# Fitting a nanobody to the helix and strand of a BON domain

A binder that covers a mixed surface has to bury nonpolar groups while finding new partners for the polar groups it takes out of water. The site considered here, on a BON domain protein from Planctomycetaceae, poses that problem in a small space. A helix presents leucine and valine beside positively charged lysines, then leads through an acidic loop into a strand with exposed backbone groups.

The binder is a nanobody of 122 residues. Every structure and every gain or loss in binding described here is a computed prediction, and none has been measured.

Target sequence: MQKLQEPTLPNDFINRRIESSIHQIGYPQLKTIRCESNGSTLILRGELPSYYQMQLALKIAVKEPWIDQIDNHIRIVPNNLDQHPVY

Starting nanobody: QVQLQESGGGLVQAGGSLRLSCAASGNIEGILRMGWYRQAPGKERELVAGILFDGDIAYADSVKGRFTISRDNAKNTVYLQMNSLKPEDTAVYYCAVLSLDSTGGQRASLYWGQGTQVTVSS

A model of the two together, with the target as the first chain:
Amino acid sequence: MQKLQEPTLPNDFINRRIESSIHQIGYPQLKTIRCESNGSTLILRGELPSYYQMQLALKIAVKEPWIDQIDNHIRIVPNNLDQHPVY
Amino acid sequence: QVQLQESGGGLVQAGGSLRLSCAASGNIEGILRMGWYRQAPGKERELVAGILFDGDIAYADSVKGRFTISRDNAKNTVYLQMNSLKPEDTAVYYCAVLSLDSTGGQRASLYWGQGTQVTVSS
């Protein structure tokens, strides 16, 4: 993997930058999203209530030019309002 | 899986123009990002221009105002119009697609074209 080289920065710094961008989108559940990286692979984890919110997180991740692969481990878990009893 | 077919490279004098094309086939429903990268001799491959699945476009600072990326969704083809070319634009240009590997959205991987040489003479 020598085709793209980012400046020498700790992976934790880069992961926190991506996380911060995702968390700032404005949906509270997006703050559960965590990023890990291993070389050029970005791993996303967390729980979101909708596919729409997952796409917002993926949009941030796909902007990183050094990423060759994304492992998306985000689970879709509908929020409690969608599952409450019908009155 | 995505397959990419590039075309449009060549030799041009400084100040000239070229248009690169990259046609995608296969699992086009999973495409998240299409773009152009370049690699000059002795240098690392760098992003030139990208277009996201929602239509957002990004350019490297070195090409802003000179290069334009566009997409024809009906043909699943991305274009790079390169104007006002300079000798420092000389490189192998690669089409690259970040695409989901399978249905369900669990992994996205970068797929590369074979590259097309662009040479800008002084």

Numbering runs sequentially along each chain, without antibody conventions. In the starting model, the nanobody's CDR1 and CDR2 loops meet the target's helix, CDR3 runs along the strand, and framework residues touch the target's Leu4, Gln5 and Pro65. Each mutant carries changes to the nanobody and is compared with the template, the best design up to that point.

## 1. Asp54→Gln and Gly105→Pro

With Asp54→Gln in CDR2 and Gly105→Pro in CDR3, the mutant ranks far lower than the template. Asp54 lies against the target's Lys59 and forms a salt bridge with it, while Gly105 only grazes the target's Asn72. The mutant cannot be placed reliably on the target. Glutamine removes a charge and proline restricts the backbone, so either could be responsible.

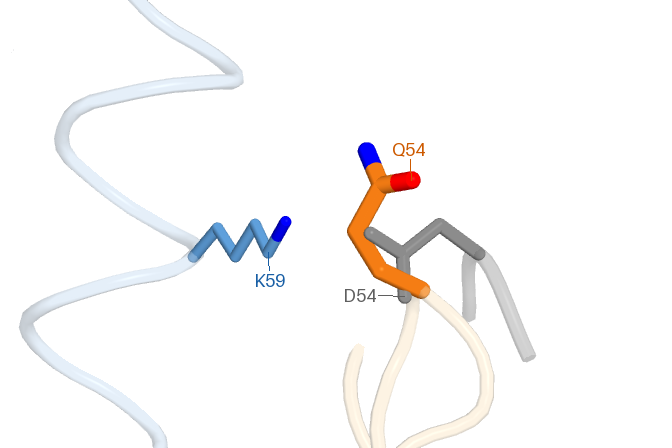
Asp54→Gln beside the target's Lys59, with the old side chain gray, the new one orange and target residues blue. These views use one predicted model apiece and draw its polar contacts as dashes; the description keeps to bonds found in a majority of the models.

## 2. Arg33→Met

The predicted effect of Arg33→Met in CDR1 is strongly negative. Arg33 hydrogen-bonds to the target's backbone at Val62 and Glu64, where the helix ends, and no dependable complex emerges without it. Carbonyls at the end of a helix often lack partners, and arginine is well suited to supply them. Methionine is also long and flexible, but its side chain donates no hydrogen bonds, which probably explains the loss.

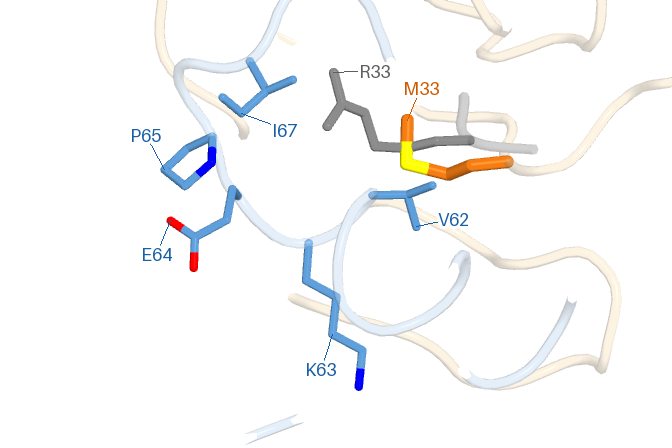
Arg33→Met near the target's Val62, Lys63, Glu64, Pro65 and Ile67.

## 3. Asp54→Gly

Asp54→Gly ranks worse than the template. Glycine has no side chain to pack against the target's Lys59 or pair with its charge, and the mutant's position on the target becomes uncertain. This single change suggests that the aspartate contributes, although glycine may also loosen CDR2.

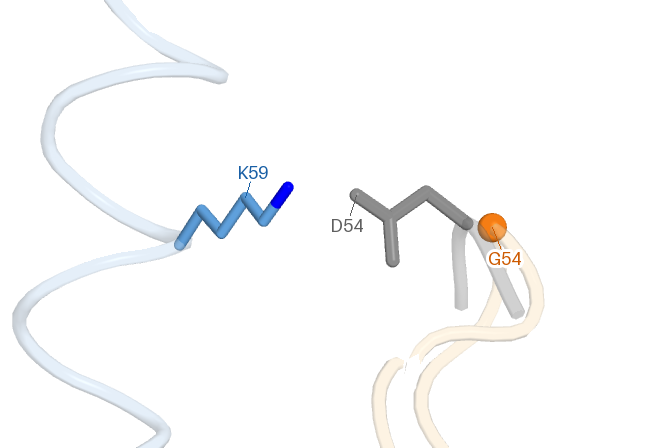
Asp54→Gly near the target's Lys59, with the mutant laid onto the template's pose.

## 4. Arg33→Leu and Ala108→Asn

Combining Arg33→Leu with Ala108→Asn in CDR3 gives a large predicted loss. In the template, Arg33 bonds to the end of the target's helix, and Ala108 pairs backbone to backbone with the target's Ile70. The mutant has no well-defined binding mode. Losing the arginine could be enough, given mutant 2, so little can be learned about asparagine at 108.

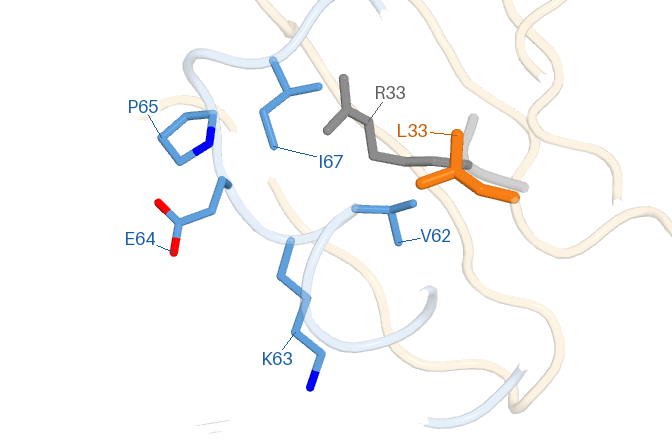
Arg33→Leu near the target's Val62, Lys63, Glu64, Pro65 and Ile67.

## 5. Ala108→Leu

Ala108→Leu makes the nanobody less likely to bind, by the model. Alanine's backbone hydrogen bond to the target's Ile70 could in principle be made by leucine too, and the nearby target side chains are nonpolar. Yet the mutant finds no reliable placement in this template. The contacts do not explain why.

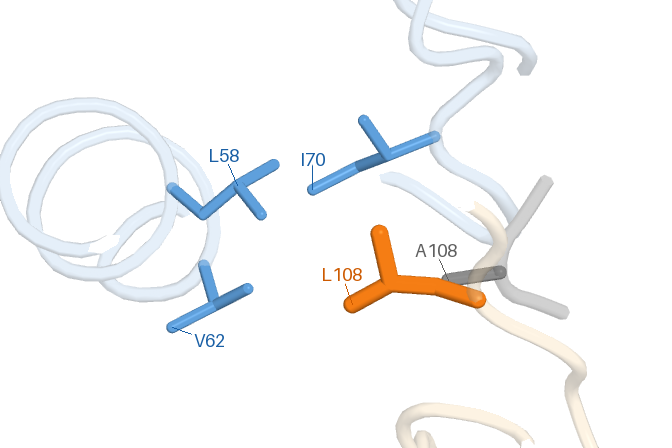
Ala108→Leu near the target's Leu58, Val62 and Ile70.

## 6. Gly105→Gln and Ser109→Lys

The mutant with Gly105→Gln and Ser109→Lys, both in CDR3, ranks about level with the template and is not kept. Before and after, position 105 only brushes the target's Asn72, and position 109 its Asp68 and Gln69. The lysine forms no salt bridge despite the nearby acid. Elsewhere, the nanobody's Leu52 loses its packing on the target's Val62. The longer polar side chains seem to be tolerated without finding partners.

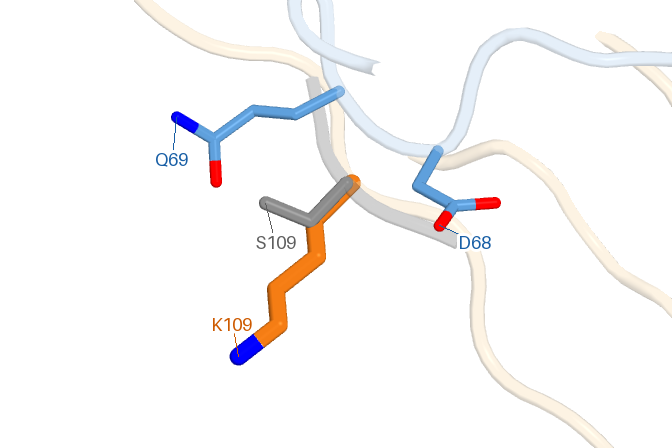
Ser109→Lys near the target's Asp68 and Gln69.

## 7. Arg33→Leu

On its own, Arg33→Leu ranks far lower. Leucine cannot replace arginine's hydrogen bonds to the backbone of the target's Val62 and Glu64, and the complex is left unresolved. Two different nonpolar residues now give the same result, which suggests that this position needs a hydrogen-bond donor even with a valine close by.

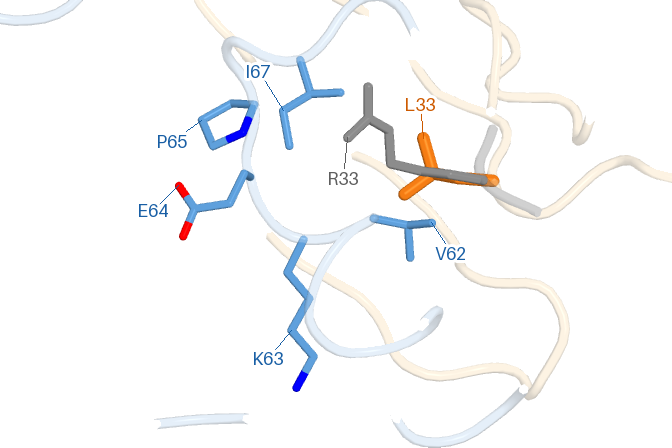
Arg33→Leu near the target's Val62, Lys63, Glu64, Pro65 and Ile67, with the mutant laid onto the template's pose.

## 8. Asp54→Gln and Arg107→Trp

For Asp54→Gln together with Arg107→Trp in CDR3, the predicted effect is negative. Asp54 pairs with the target's Lys59, while Arg107 lies across the target's Gln69 and forms a salt bridge with its Asp71. Both replacements are neutral, and the mutant settles into no trustworthy arrangement. Lost charge pairing is a plausible cause, but the two changes cannot be separated.

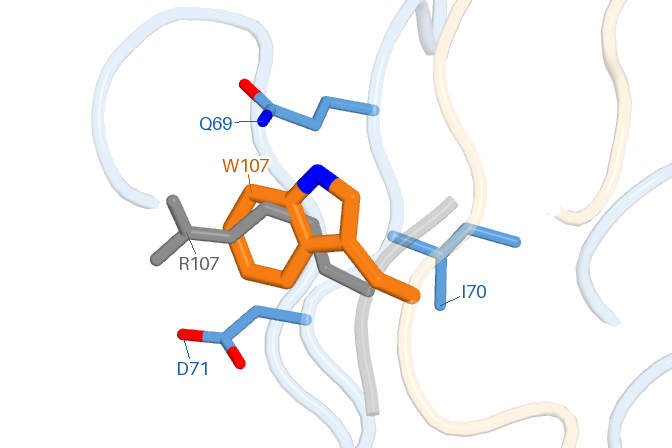
Arg107→Trp near the target's Gln69, Ile70 and Asp71.

## 9. Leu110→Phe

Leu110→Phe in CDR3 brings a large predicted loss. Leu110 packs against the target's Asp68 and hydrogen-bonds to it backbone to backbone, whereas the phenylalanine mutant cannot be positioned with any certainty. Both residues are nonpolar, so shape is the likely issue. A broad, rigid ring may not fit where the two backbones approach closely.

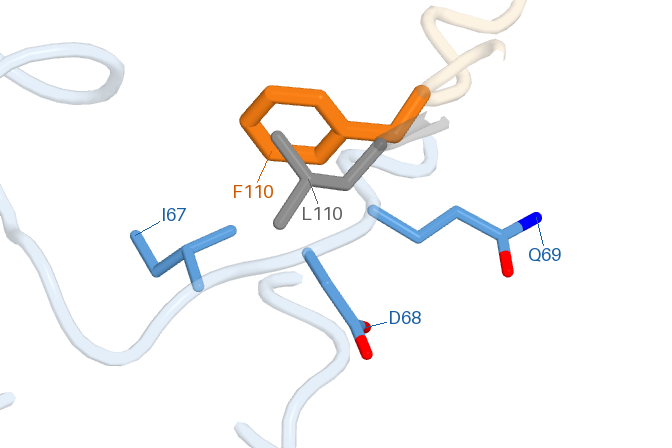
Leu110→Phe near the target's Ile67, Asp68 and Gln69.

## 10. Ala108→Ile

Ala108→Ile leaves predicted binding essentially unchanged, and the starting design remains the template. Isoleucine keeps the backbone bond to the target's Ile70 and adds packing against that residue. Meanwhile the nanobody's Leu32 and Leu52 both lose their packing on the target's Val62. The gain at the strand may be offset at the helix.

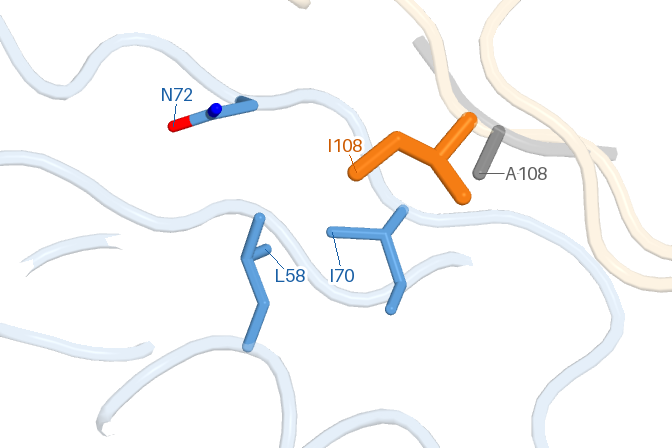
Ala108→Ile near the target's Leu58, Ile70 and Asn72.

## 11. Leu52→Met and Leu110→Tyr

With Leu52→Met in CDR2 and Leu110→Tyr, the mutant is much less likely to bind, by the model. In the template, Leu52 rests on the target's Val62 and Lys63, and Leu110 on its Asp68. No firm picture of the mutant's contacts emerges. The result fits the idea that a ring is unwelcome at 110, and leaves the effect of methionine unknown.

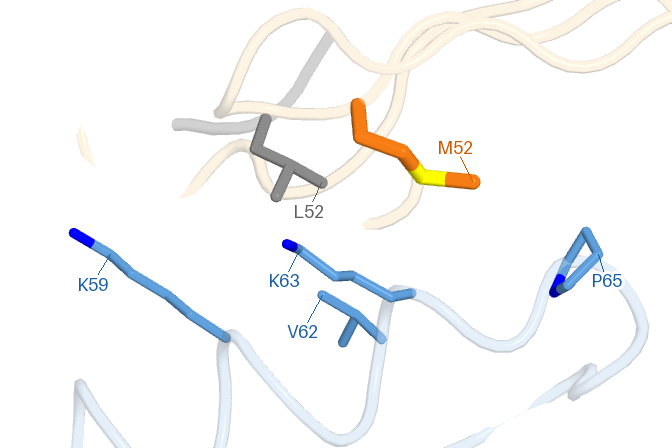
Leu52→Met near the target's Lys59, Val62, Lys63 and Pro65.

## 12. Gln106→Asn

Gln106→Asn in CDR3 ranks higher, and this mutant becomes the template. Glutamine makes a backbone-to-backbone hydrogen bond with the target's Asn72. Asparagine keeps that bond and also packs against Asn72. Being shorter by a methylene group, it may sit more snugly on the strand and give up less freedom of movement on binding.

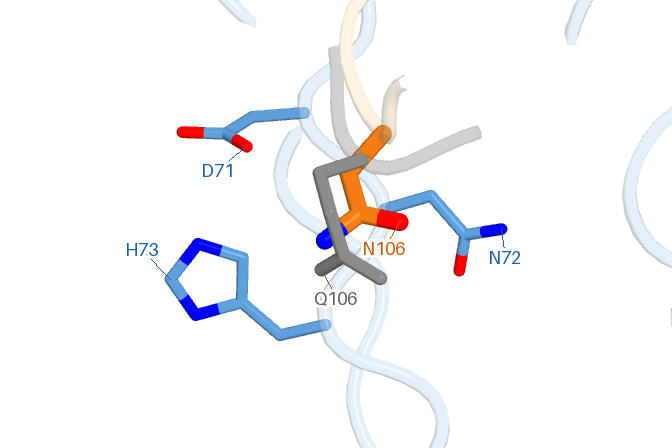
Gln106→Asn near the target's Asp71, Asn72 and His73.

## 13. Arg33→Leu and Asn106→Ser

Arg33→Leu paired with Asn106→Ser ranks far worse than the template. The changes remove the arginine that bonds to the target's Val62 and Glu64 and shorten the side chain lying on its Asn72. The resulting complex is poorly defined. Since Arg33→Leu alone causes a large predicted loss in the starting design, serine cannot be judged here.

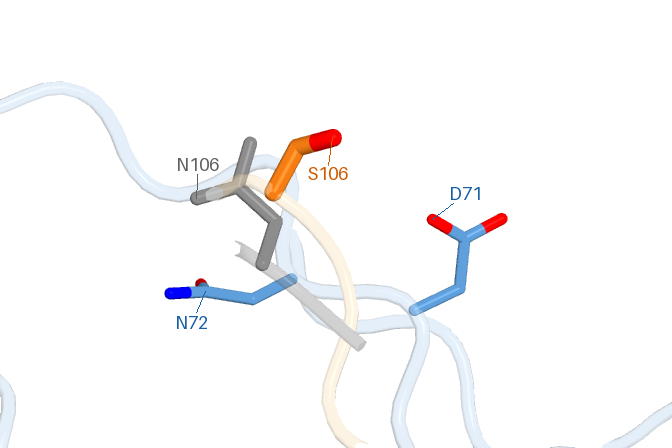
Asn106→Ser near the target's Asp71 and Asn72.

## 14. Asp54→Thr and Ser109→Gly

The predicted effect of Asp54→Thr with Ser109→Gly is strongly negative. In the present template, Asp54 keeps its salt bridge to the target's Lys59, and Ser109 hydrogen-bonds to the target's Gln69. Threonine lacks the charge and glycine lacks the hydroxyl, and the mutant has no reliable placement. Either change may contribute, as may extra flexibility in CDR3.

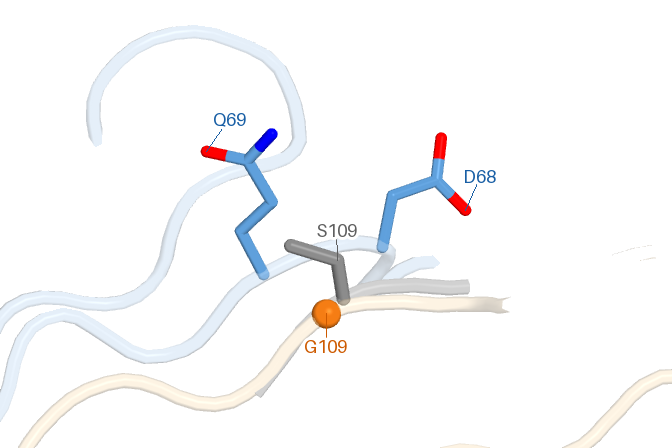
Ser109→Gly near the target's Asp68 and Gln69.

## 15. Arg107→Tyr and Ala108→Pro

Arg107→Tyr and Ala108→Pro together rank far lower. The original residues provide the salt bridge to the target's Asp71 and the backbone bond to its Ile70, and the model reaches no clear arrangement for the mutant. Tyrosine carries no positive charge, and proline has no backbone NH to offer a neighboring strand. Both could disturb the pairing, though their shares are unknown.

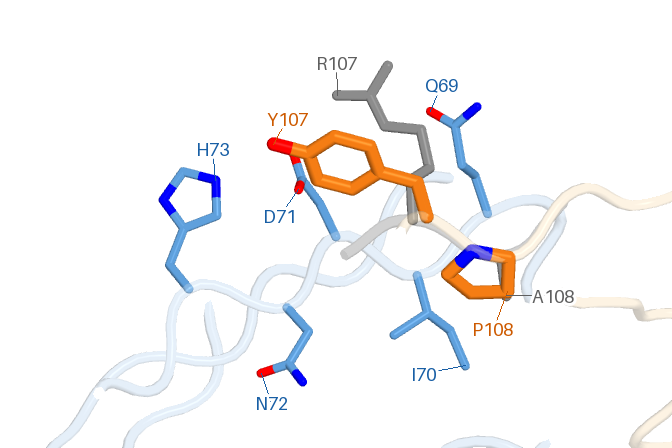
Arg107→Tyr and Ala108→Pro near the target's Gln69, Ile70, Asp71, Asn72 and His73, with the mutant laid onto the template's pose.

## 16. Leu32→Tyr and Ala108→Leu

Leu32→Tyr in CDR1 with Ala108→Leu gives a predicted gain, and both changes enter the template. Leu32 packs only on the target's Val62. Tyrosine extends along the helix, covering the target's Gln55, Leu58 and Val62 and hydrogen-bonding to Gln55. Its ring and hydroxyl suit this mixture of nonpolar and polar groups. Leu108 keeps the backbone bond to the target's Ile70 and adds packing on it.

The same leucine ranks worse in mutant 5, so its effect may depend on Tyr32 or Asn106, or the tyrosine may outweigh its cost. Tyrosine is not tested alone, and the credit belongs to the pair.

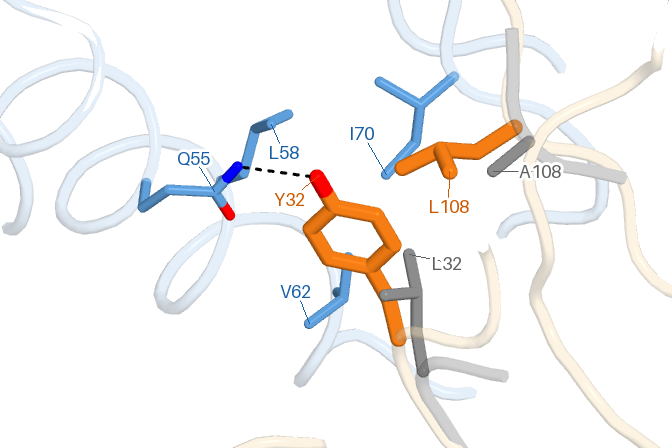
Leu32→Tyr and Ala108→Leu near the target's Gln55, Leu58, Val62 and Ile70.

## 17. Glu29→Ser and Met34→His

The mutant with Glu29→Ser and Met34→His, both in CDR1, ranks better and becomes the template. Neither position makes steady contact with the target before or after. The visible difference lies in CDR2, where the nanobody's Asp56 gains packing on the target's Lys59. An indirect effect on loop shape or overall charge is possible, but the contacts do not establish a cause or single out either change.

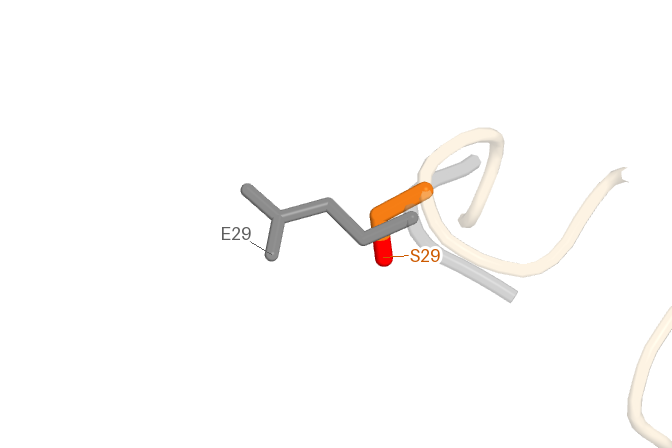
Glu29→Ser, with no target residue close enough to be drawn.

## The resulting design

The best design overall is mutant 17, which carries Glu29→Ser, Leu32→Tyr, Met34→His, Gln106→Asn and Ala108→Leu. It ranks far higher than the starting nanobody, and its interface is predicted with confidence.

Final nanobody: QVQLQESGGGLVQAGGSLRLSCAASGNISGIYRHGWYRQAPGKERELVAGILFDGDIAYADSVKGRFTISRDNAKNTVYLQMNSLKPEDTAVYYCAVLSLDSTGGNRLSLYWGQGTQVTVSS

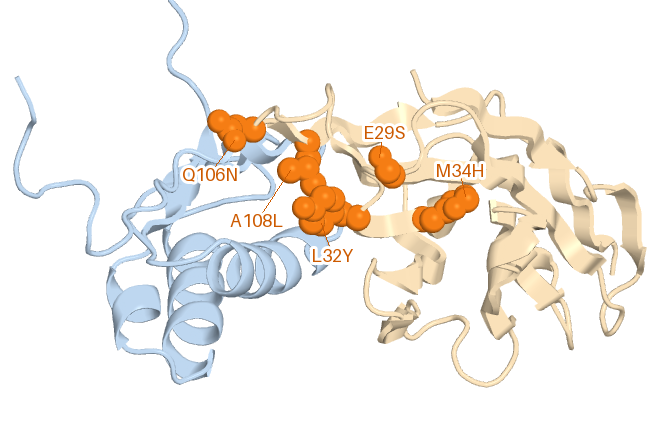
The whole final complex, with the target pale blue, the nanobody pale orange and the side chains that differ from the start as orange spheres.

## What the predictions favor

At the end of the target's helix, the predictions favor a long hydrogen-bond donor, the nanobody's Arg33, directed at the backbone of Val62 and Glu64. The target's Lys59 is met by the acidic Asp54 and Asp56, with Leu52 and Phe53 packing alongside. The helix face takes the nanobody's Tyr32 across Gln55, Leu58 and Val62, with its Leu98 also on Val62. From the framework, Tyr37 and Leu47 engage the target's Pro65, and Arg45 pairs with its Asp68.

Along the strand, the favored arrangement is backbone pairing of the nanobody's 106, 108 and 110 with the target's Asn72, Ile70 and Asp68, respectively. Asparagine is preferred to glutamine at 106, and leucine suits 110. Leucine at 108 is supported only alongside Tyr32 and Asn106. Between these residues, Arg107 pairs with the target's Asp71 and Ser109 bonds to its Gln69.

The predictions argue most clearly against nonpolar residues at the nanobody's position 33, an aromatic ring at 110 and loss of the acid at 54. Proline in the pairing segment of CDR3 and neutral residues at 107 also look unfavorable, although they are tested only alongside other changes. Added nonpolar bulk appears useful only when the existing contacts with both helix and strand can be kept.